# Swapping side chains on a minibinder against a DUF2247 family protein

The target, a DUF2247 family protein from Pseudomonadota: MSWHDALWGYEHQMIGWSGIVELAKDRLCCELDQLIVELSQLRKSEAWKVAELLHSLVSTEHEQSEIISIKKWLFLNLYWLFENKEKIEDPLGGVEKIYADFNYPHEIEDFVRYMPVSGDYDPAEYTINENINRLFYKWRIYLDLT

The starting design, a 67-residue minibinder: SALREALDYFLDGLRAFLPVVAHRRREAAEADPGEREAAEREIDEFFRRGPRYQWQLFRAALREAEQ

The site spans helices and loops from target Tyr99 to Arg134, mixing aromatic, aliphatic and polar side chains. All structures and binding outcomes here are computed, not measured.

Each step applies swaps to the best design so far, called the parent. Swapped residues always belong to the binder. The first parent is the starting design, which cannot be placed on the target with confidence.

## Step 1: Arg24 to Ser, Phe46 to Tyr, Tyr53 to Lys

What follows when helix 1 loses a positive charge and helix 2 gains one, along with a hydroxyl at 46?

Result: Predicted binding is weaker, and the parent stays. Neither design has a reliable pose, so contacts cannot explain the difference.

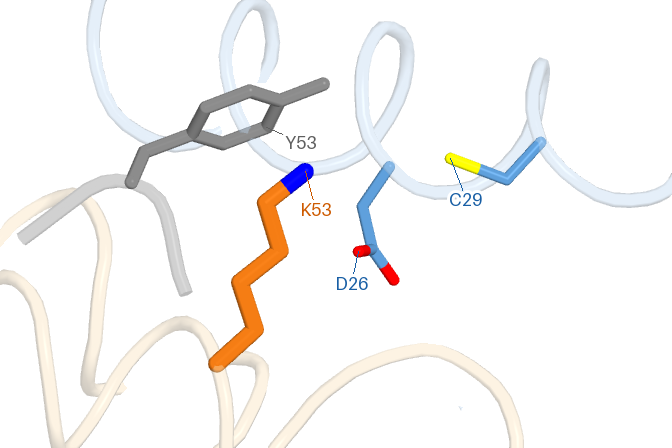
Tyr53 to Lys near target Asp26 and Cys29, with the old binder overlaid on the new pose, the old side chain gray, the new orange and target residues blue. Dashes in these pictures mark polar contacts in a single prediction; the text goes by what most predictions agree on, which may be fewer bonds.

## Step 2: Phe17 to Ile, Phe46 to Val, Arg49 to Met

How do aliphatic side chains fare in place of two rings and a charge?

Result: The variant scores below the parent. Both helices lose aromatic surface, but with placement uncertain, the cause is unknown.

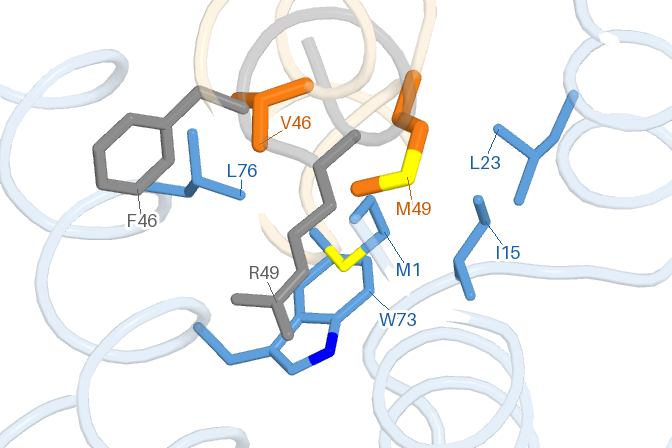
Arg49 to Met and Phe46 to Val, overlaid near target Ile15, Leu23 and Trp73.

## Step 3: Gly50 to Leu, Arg52 to Ile, Tyr53 to His

What do two added hydrophobic groups and a smaller ring do in helix 2?

Result: Predicted affinity is lower. No dependable interface emerges to show why.

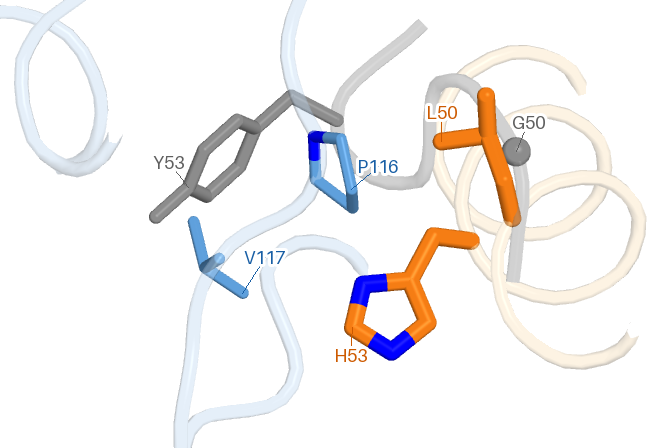
Tyr53 to His and Gly50 to Leu, overlaid near target Pro116 and Val117.

## Step 4: Val20 to Leu, Glu27 to His

How does helix 1 take a longer hydrophobic side chain and the loss of an acid?

Result: The predicted effect is negative. Leucine generally suits helices better than valine, yet the binder still lacks a clear position.

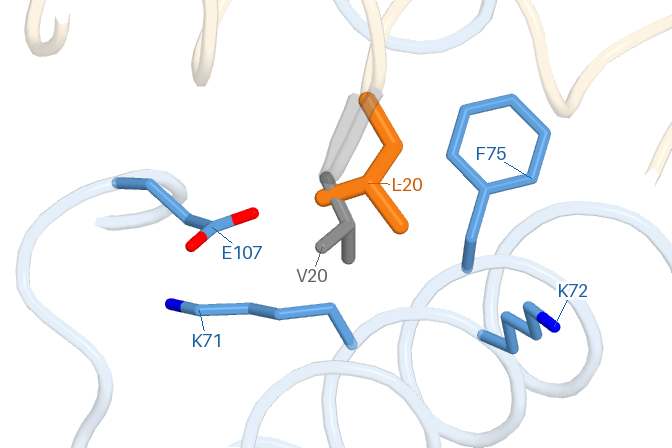
Val20 to Leu, overlaid near target Lys71, Lys72, Phe75 and Glu107.

## Step 5: Tyr9 to Glu, Ala16 to Gln, Leu57 to Met

What comes of a more polar helix 1 and a flexible methionine in helix 2?

Result: This design ranks below the parent, with no trustworthy contacts to account for it.

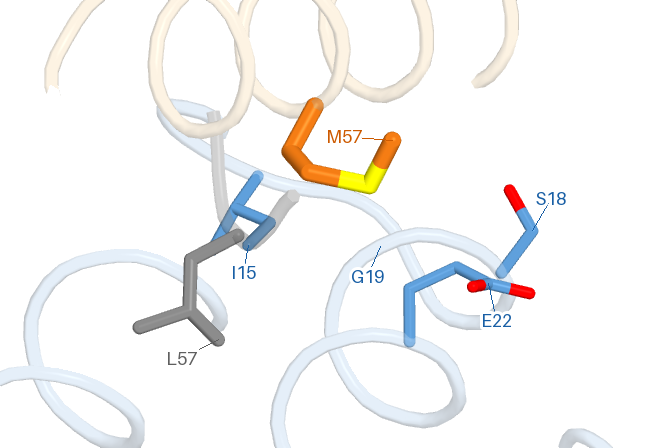
Leu57 to Met, overlaid near target Ile15, Ser18 and Glu22.

## Step 6: Tyr9 to Leu, Val20 to Ile, Leu57 to Ala

What happens when hydrophobic bulk shrinks at 9 and 57 and grows at 20?

Result: Binding is predicted to weaken. The pose remains unsettled, so no particular swap can be blamed.

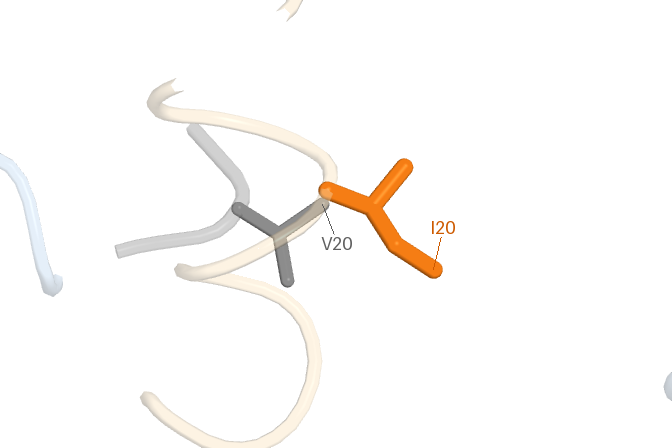
Val20 to Ile in overlay, with no target residue close enough to draw.

## Step 7: Gly13 to Thr, Glu27 to Asp

How does helix 1 respond to a branched side chain and a shorter acid?

Result: The pair lowers predicted affinity. Threonine and aspartate are both mediocre helix formers, but the uncertain complex establishes no cause.

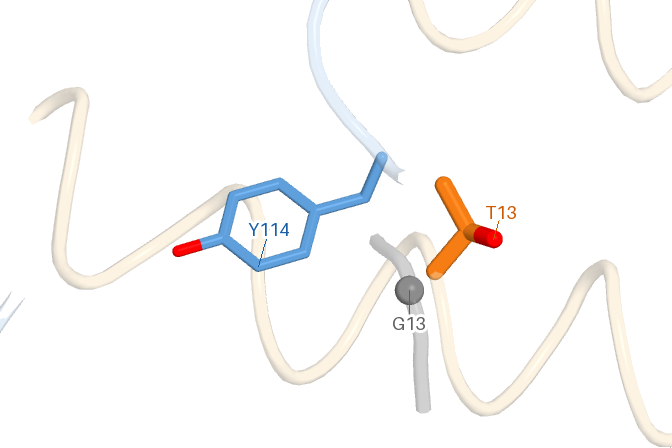
Gly13 to Thr beside target Tyr114.

## Step 8: Phe17 to Val, Arg24 to Met, Arg52 to Lys

What if helix 1 gives up a ring and a charge while helix 2 changes one base for another?

Result: The variant falls below the parent, again without a credible pose to explain it.

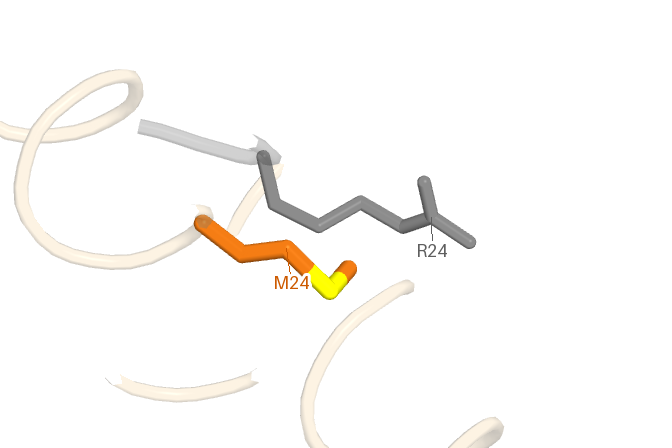
Arg24 to Met in overlay, with no target residue in drawing range.

## Step 9: Tyr9 to Phe, Val20 to Leu, Leu57 to Met

What do three conservative swaps across both helices achieve?

Result: Predicted binding weakens. All three positions stay hydrophobic, and the doubtful placement leaves the drop unexplained.

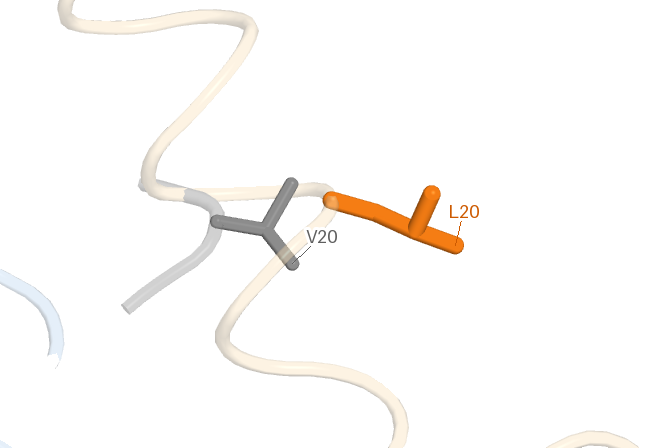
Val20 to Leu in overlay, with no target residue near enough to show.

## Step 10: Phe17 to Ile, Val20 to Met, His23 to Leu

How does an aliphatic stripe along one face of helix 1 perform?

Result: The effect on predicted binding is negative. The stripe yields no reliable docking from which to read a reason.

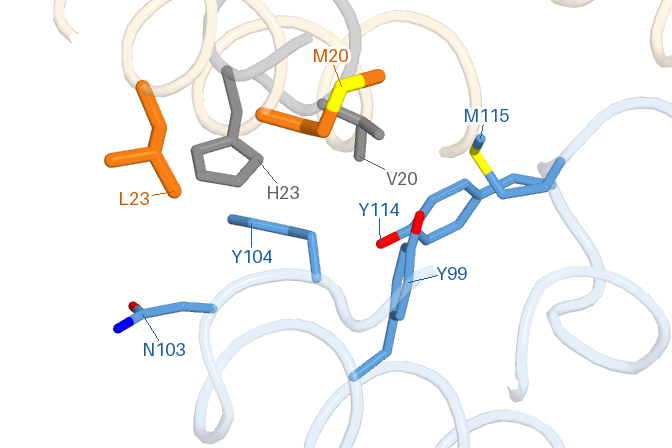
Val20 to Met and His23 to Leu near target Tyr99, Asn103, Tyr104, Tyr114 and Met115.

## Step 11: Ala16 to Phe, Arg49 to His

What does an added ring on each helix do?

Result: Affinity is predicted to be lower. Whether either ring meets the target is uncertain.

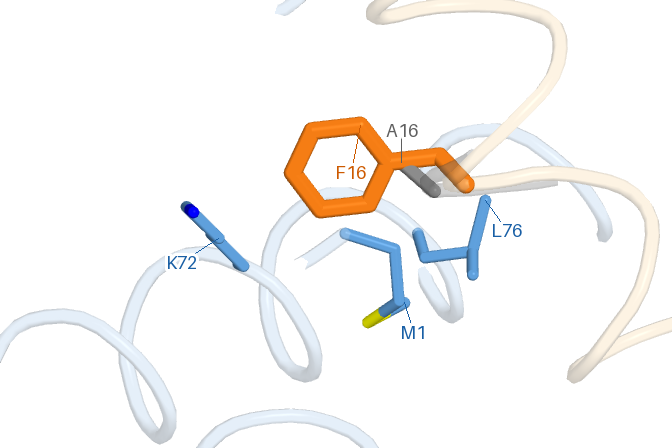
Ala16 to Phe, overlaid near target Met1, Lys72 and Leu76.

## Step 12: Ala16 to Asn, Arg52 to Lys

How do a small amide in helix 1 and a different base in helix 2 compare with the originals?

Result: Predicted binding is about unchanged, and the starting design remains the parent. With neither firmly placed, the tie says little about these positions.

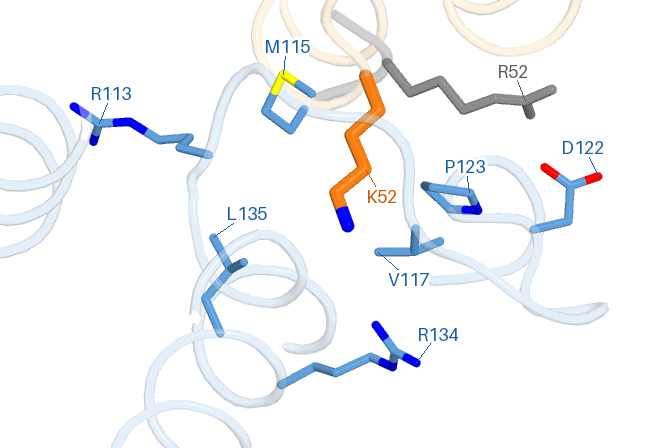
Arg52 to Lys near target Arg113, Val117, Asp122 and Arg134.

## Step 13: Tyr9 to Asn, Gln54 to Asn, Gln56 to Gly

What follows from trimming one side chain in helix 1 and two in helix 2?

Result: The design scores below the parent. Glycine may loosen helix 2, though no dependable structure supports that guess.

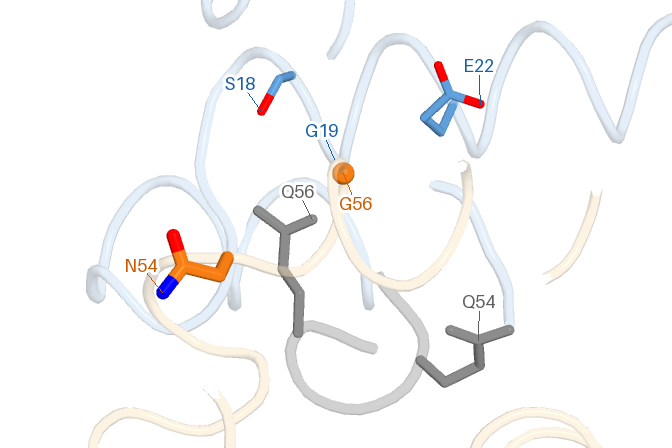
Gln56 to Gly and Gln54 to Asn, overlaid near target Ser18, Gly19 and Glu22.

## Step 14: Ala16 to Pro, Leu57 to Tyr

What do a proline in helix 1 and a tyrosine in helix 2 bring?

Result: Predicted affinity falls. Proline lacks the backbone NH that a helix uses, a possible cost, but the pose is too uncertain to tell.

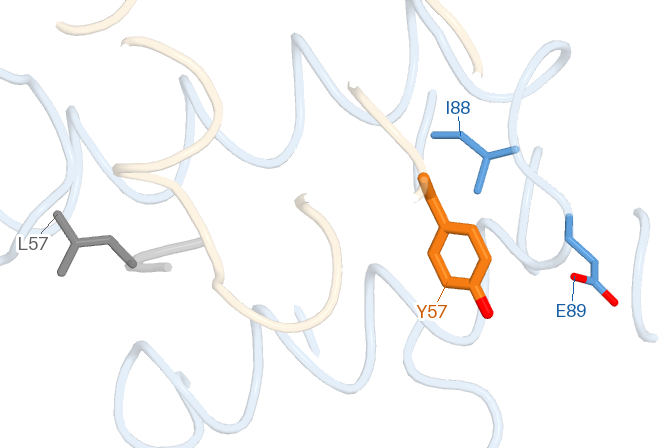
Leu57 to Tyr, overlaid near target Ile88 and Glu89.

## Step 15: Phe46 to Leu, Arg49 to Glu, Gln56 to Ser

What happens when helix 2 loses a ring, reverses a charge and shortens a polar side chain?

Result: Predicted binding is much stronger, and this design becomes the parent. The binder now has a confident pose. Leu46 rests against target Met115 and Pro116, and Glu49 also leans on Pro116. Ser56 hydrogen-bonds to target Asp122 and touches Pro123.

Leucine's nonpolar surface suits methionine and proline, while serine's hydroxyl can pair with a carboxylate at close range. These smaller side chains may let helix 2 settle against the loop, though their separate contributions are unknown.

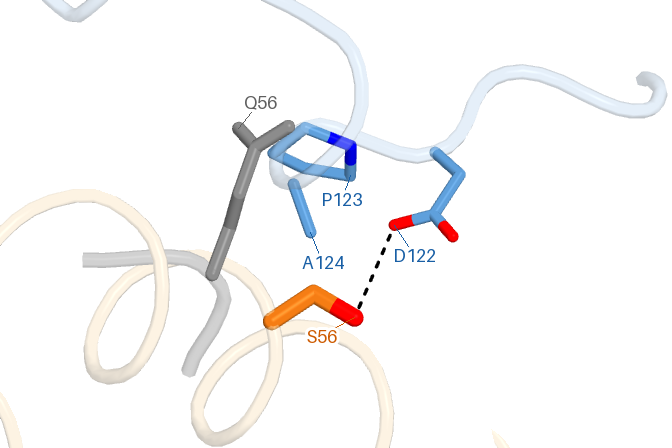
Gln56 to Ser, overlaid near target Asp122, Pro123 and Ala124.

## Step 16: Tyr53 to Leu, Gln54 to Arg

How do an aliphatic group and a positive charge fare at neighboring positions in helix 2?

Result: The variant scores far below the parent and is discarded. It no longer docks convincingly. In the parent, Tyr53 lies against target Met115, Pro116 and Pro123, while Gln54 touches target Tyr114 and hydrogen-bonds to its backbone.

Leucine probably cannot replace a flat ring against the prolines, and arginine may be too long for the amide's place. Either swap, or both, could be responsible.

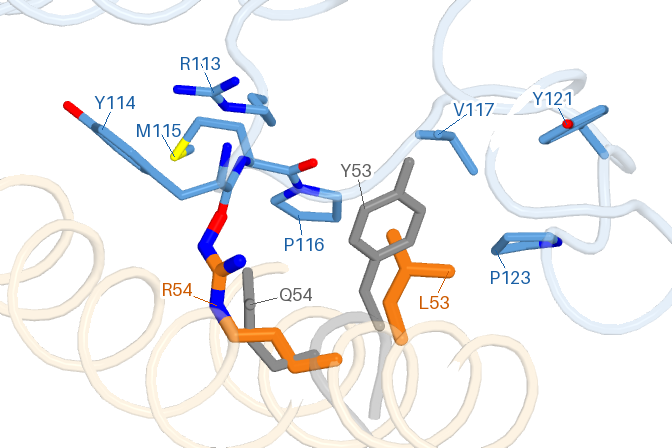
Tyr53 to Leu and Gln54 to Arg near target Tyr114, Met115, Pro116 and Pro123.

## Step 17: Glu49 to Arg, Tyr53 to Trp

What comes of restoring arginine and enlarging a ring in helix 2?

Result: Predicted affinity is higher, and both swaps carry forward. Trp53 keeps tyrosine's contacts with target Met115, Pro116 and Pro123, extends to Val117 and Tyr121, and hydrogen-bonds to the backbone of Arg113. Its broad indole, with an NH donor, plausibly fills this loop better, although it was not tested alone.

Arg49 touches target Pro116 just as glutamate did, so a negative charge there is evidently not required for the pose. Elsewhere, binder Arg24 loses its hydrogen bond to target His106.

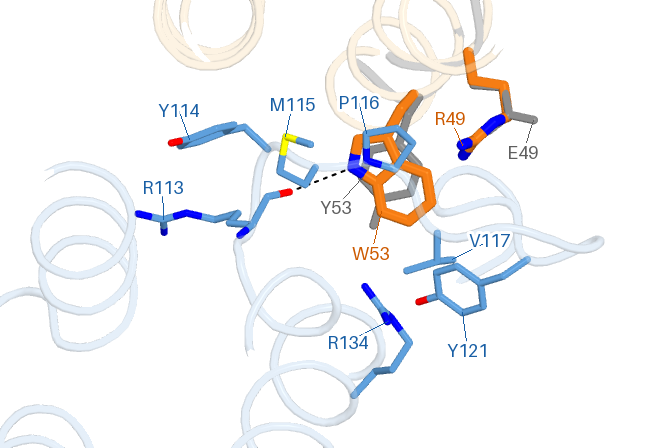
Tyr53 to Trp and Glu49 to Arg near target Arg113, Met115, Pro116, Val117 and Tyr121.

## Step 18: Tyr9 to Phe, Gln54 to Met, Glu64 to Arg

What if helix 1 loses a hydroxyl while helix 2 loses an amide and reverses a charge?

Result: The predicted effect is negative, so the parent stands. Phe9 touches target Arg113 as tyrosine did, and Arg64 meets target Ile128 as glutamate did. Met54 lies against target Tyr114 but cannot supply glutamine's hydrogen bond to that backbone, the likeliest cost among the three swaps.

Binder Arg24 regains its bond to target His106. Since that bond vanished in an improved design and returns in a poorer one, it seems not to decide the ranking.

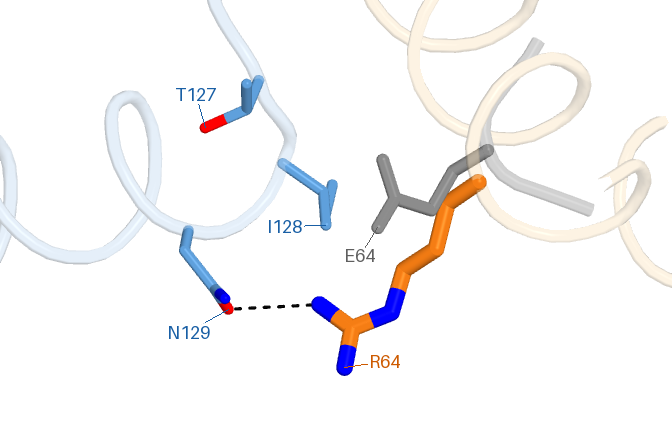
Glu64 to Arg near target Thr127, Ile128 and Asn129.

## Step 19: Gly13 to Ala, Gln54 to Asn, Ala60 to Val

How do a methyl in helix 1, and a shorter amide and branched side chain in helix 2, work together?

Result: Binding is predicted to be stronger, and all three swaps are kept. Ala60 only grazed the target around Pro123 to Asn131, whereas Val60 sits against Ala124, Thr127 and Ile128, suggesting a snugger hydrophobic fit. Asn54 preserves the hydrogen bond to target Tyr114's backbone and also presses against that residue. It appeared in the poorer step 13 design too, so context may matter.

Ala13, like glycine, scarcely reaches target Tyr114, so any benefit may come from steadying helix 1. The gain survives the loss of contacts between binder Phe17 and target Pro116, and between binder Arg59 and target Ala124.

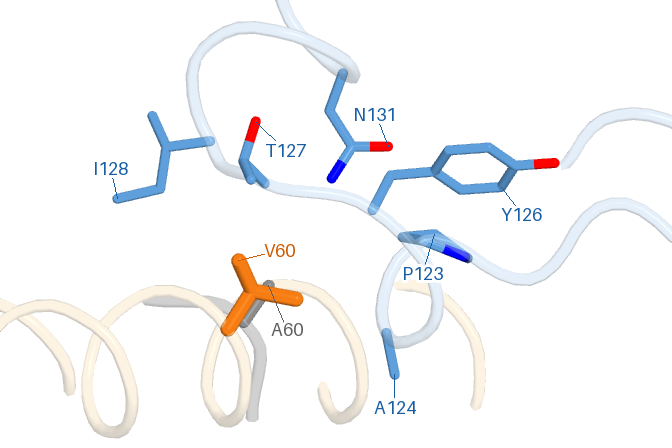
Ala60 to Val near target Ala124, Thr127 and Ile128.

## What this target wants from a binder

The best design comes from step 19 and binds far more strongly than the start in the predictions, with a confidently modelled interface. It carries Ala13, Leu46, Trp53, Asn54, Ser56 and Val60, with position 49 back to arginine.

Its sequence is: SALREALDYFLDALRAFLPVVAHRRREAAEADPGEREAAEREIDELFRRGPRWNWSLFRVALREAEQ

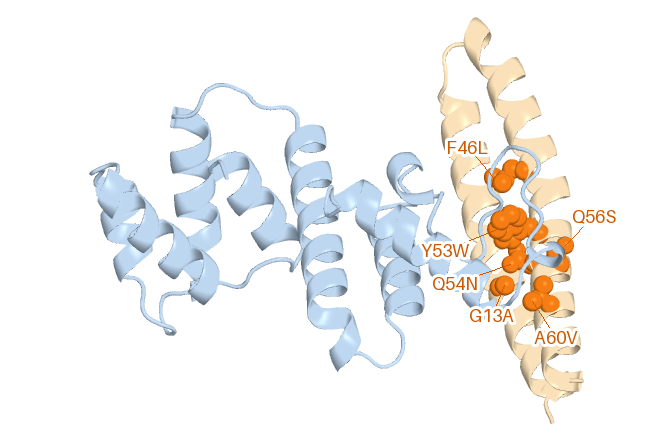
The final complex, with the target pale blue, the binder pale orange and side chains that differ from the start as orange spheres.

The predictions favor a helix 2 fitted closely to the target from Arg113 to Ile128. That means a large aromatic donor at binder 53, leucine at 46 against target Met115 and Pro116, and a compact hydrophobic group at 60 against target Ala124, Thr127 and Ile128. They also favor an amide at 54 for target Tyr114's backbone and a small hydroxyl at 56 for target Asp122. Nearby, binder Leu57 touches target Pro123, while binder Arg49, Arg63 and Glu64 hydrogen-bond to the target backbone.

On helix 1, the modelled interface uses Tyr9 against target Arg113, and hydrophobic Ala16, Phe17 and Val20 across the patch formed by target Tyr99, Tyr104, Tyr114 and Met115. Binder His23 bonds to target Asn103's backbone. Binder Arg24 bonds to target Tyr99 and the Tyr104 backbone, and forms a salt bridge with Glu109.

The predictions argue most clearly against giving up the large ring at 53 or the amide at 54. Because every step combined swaps, these preferences remain inferences, and setbacks among designs with uncertain poses are only weak evidence against any single residue.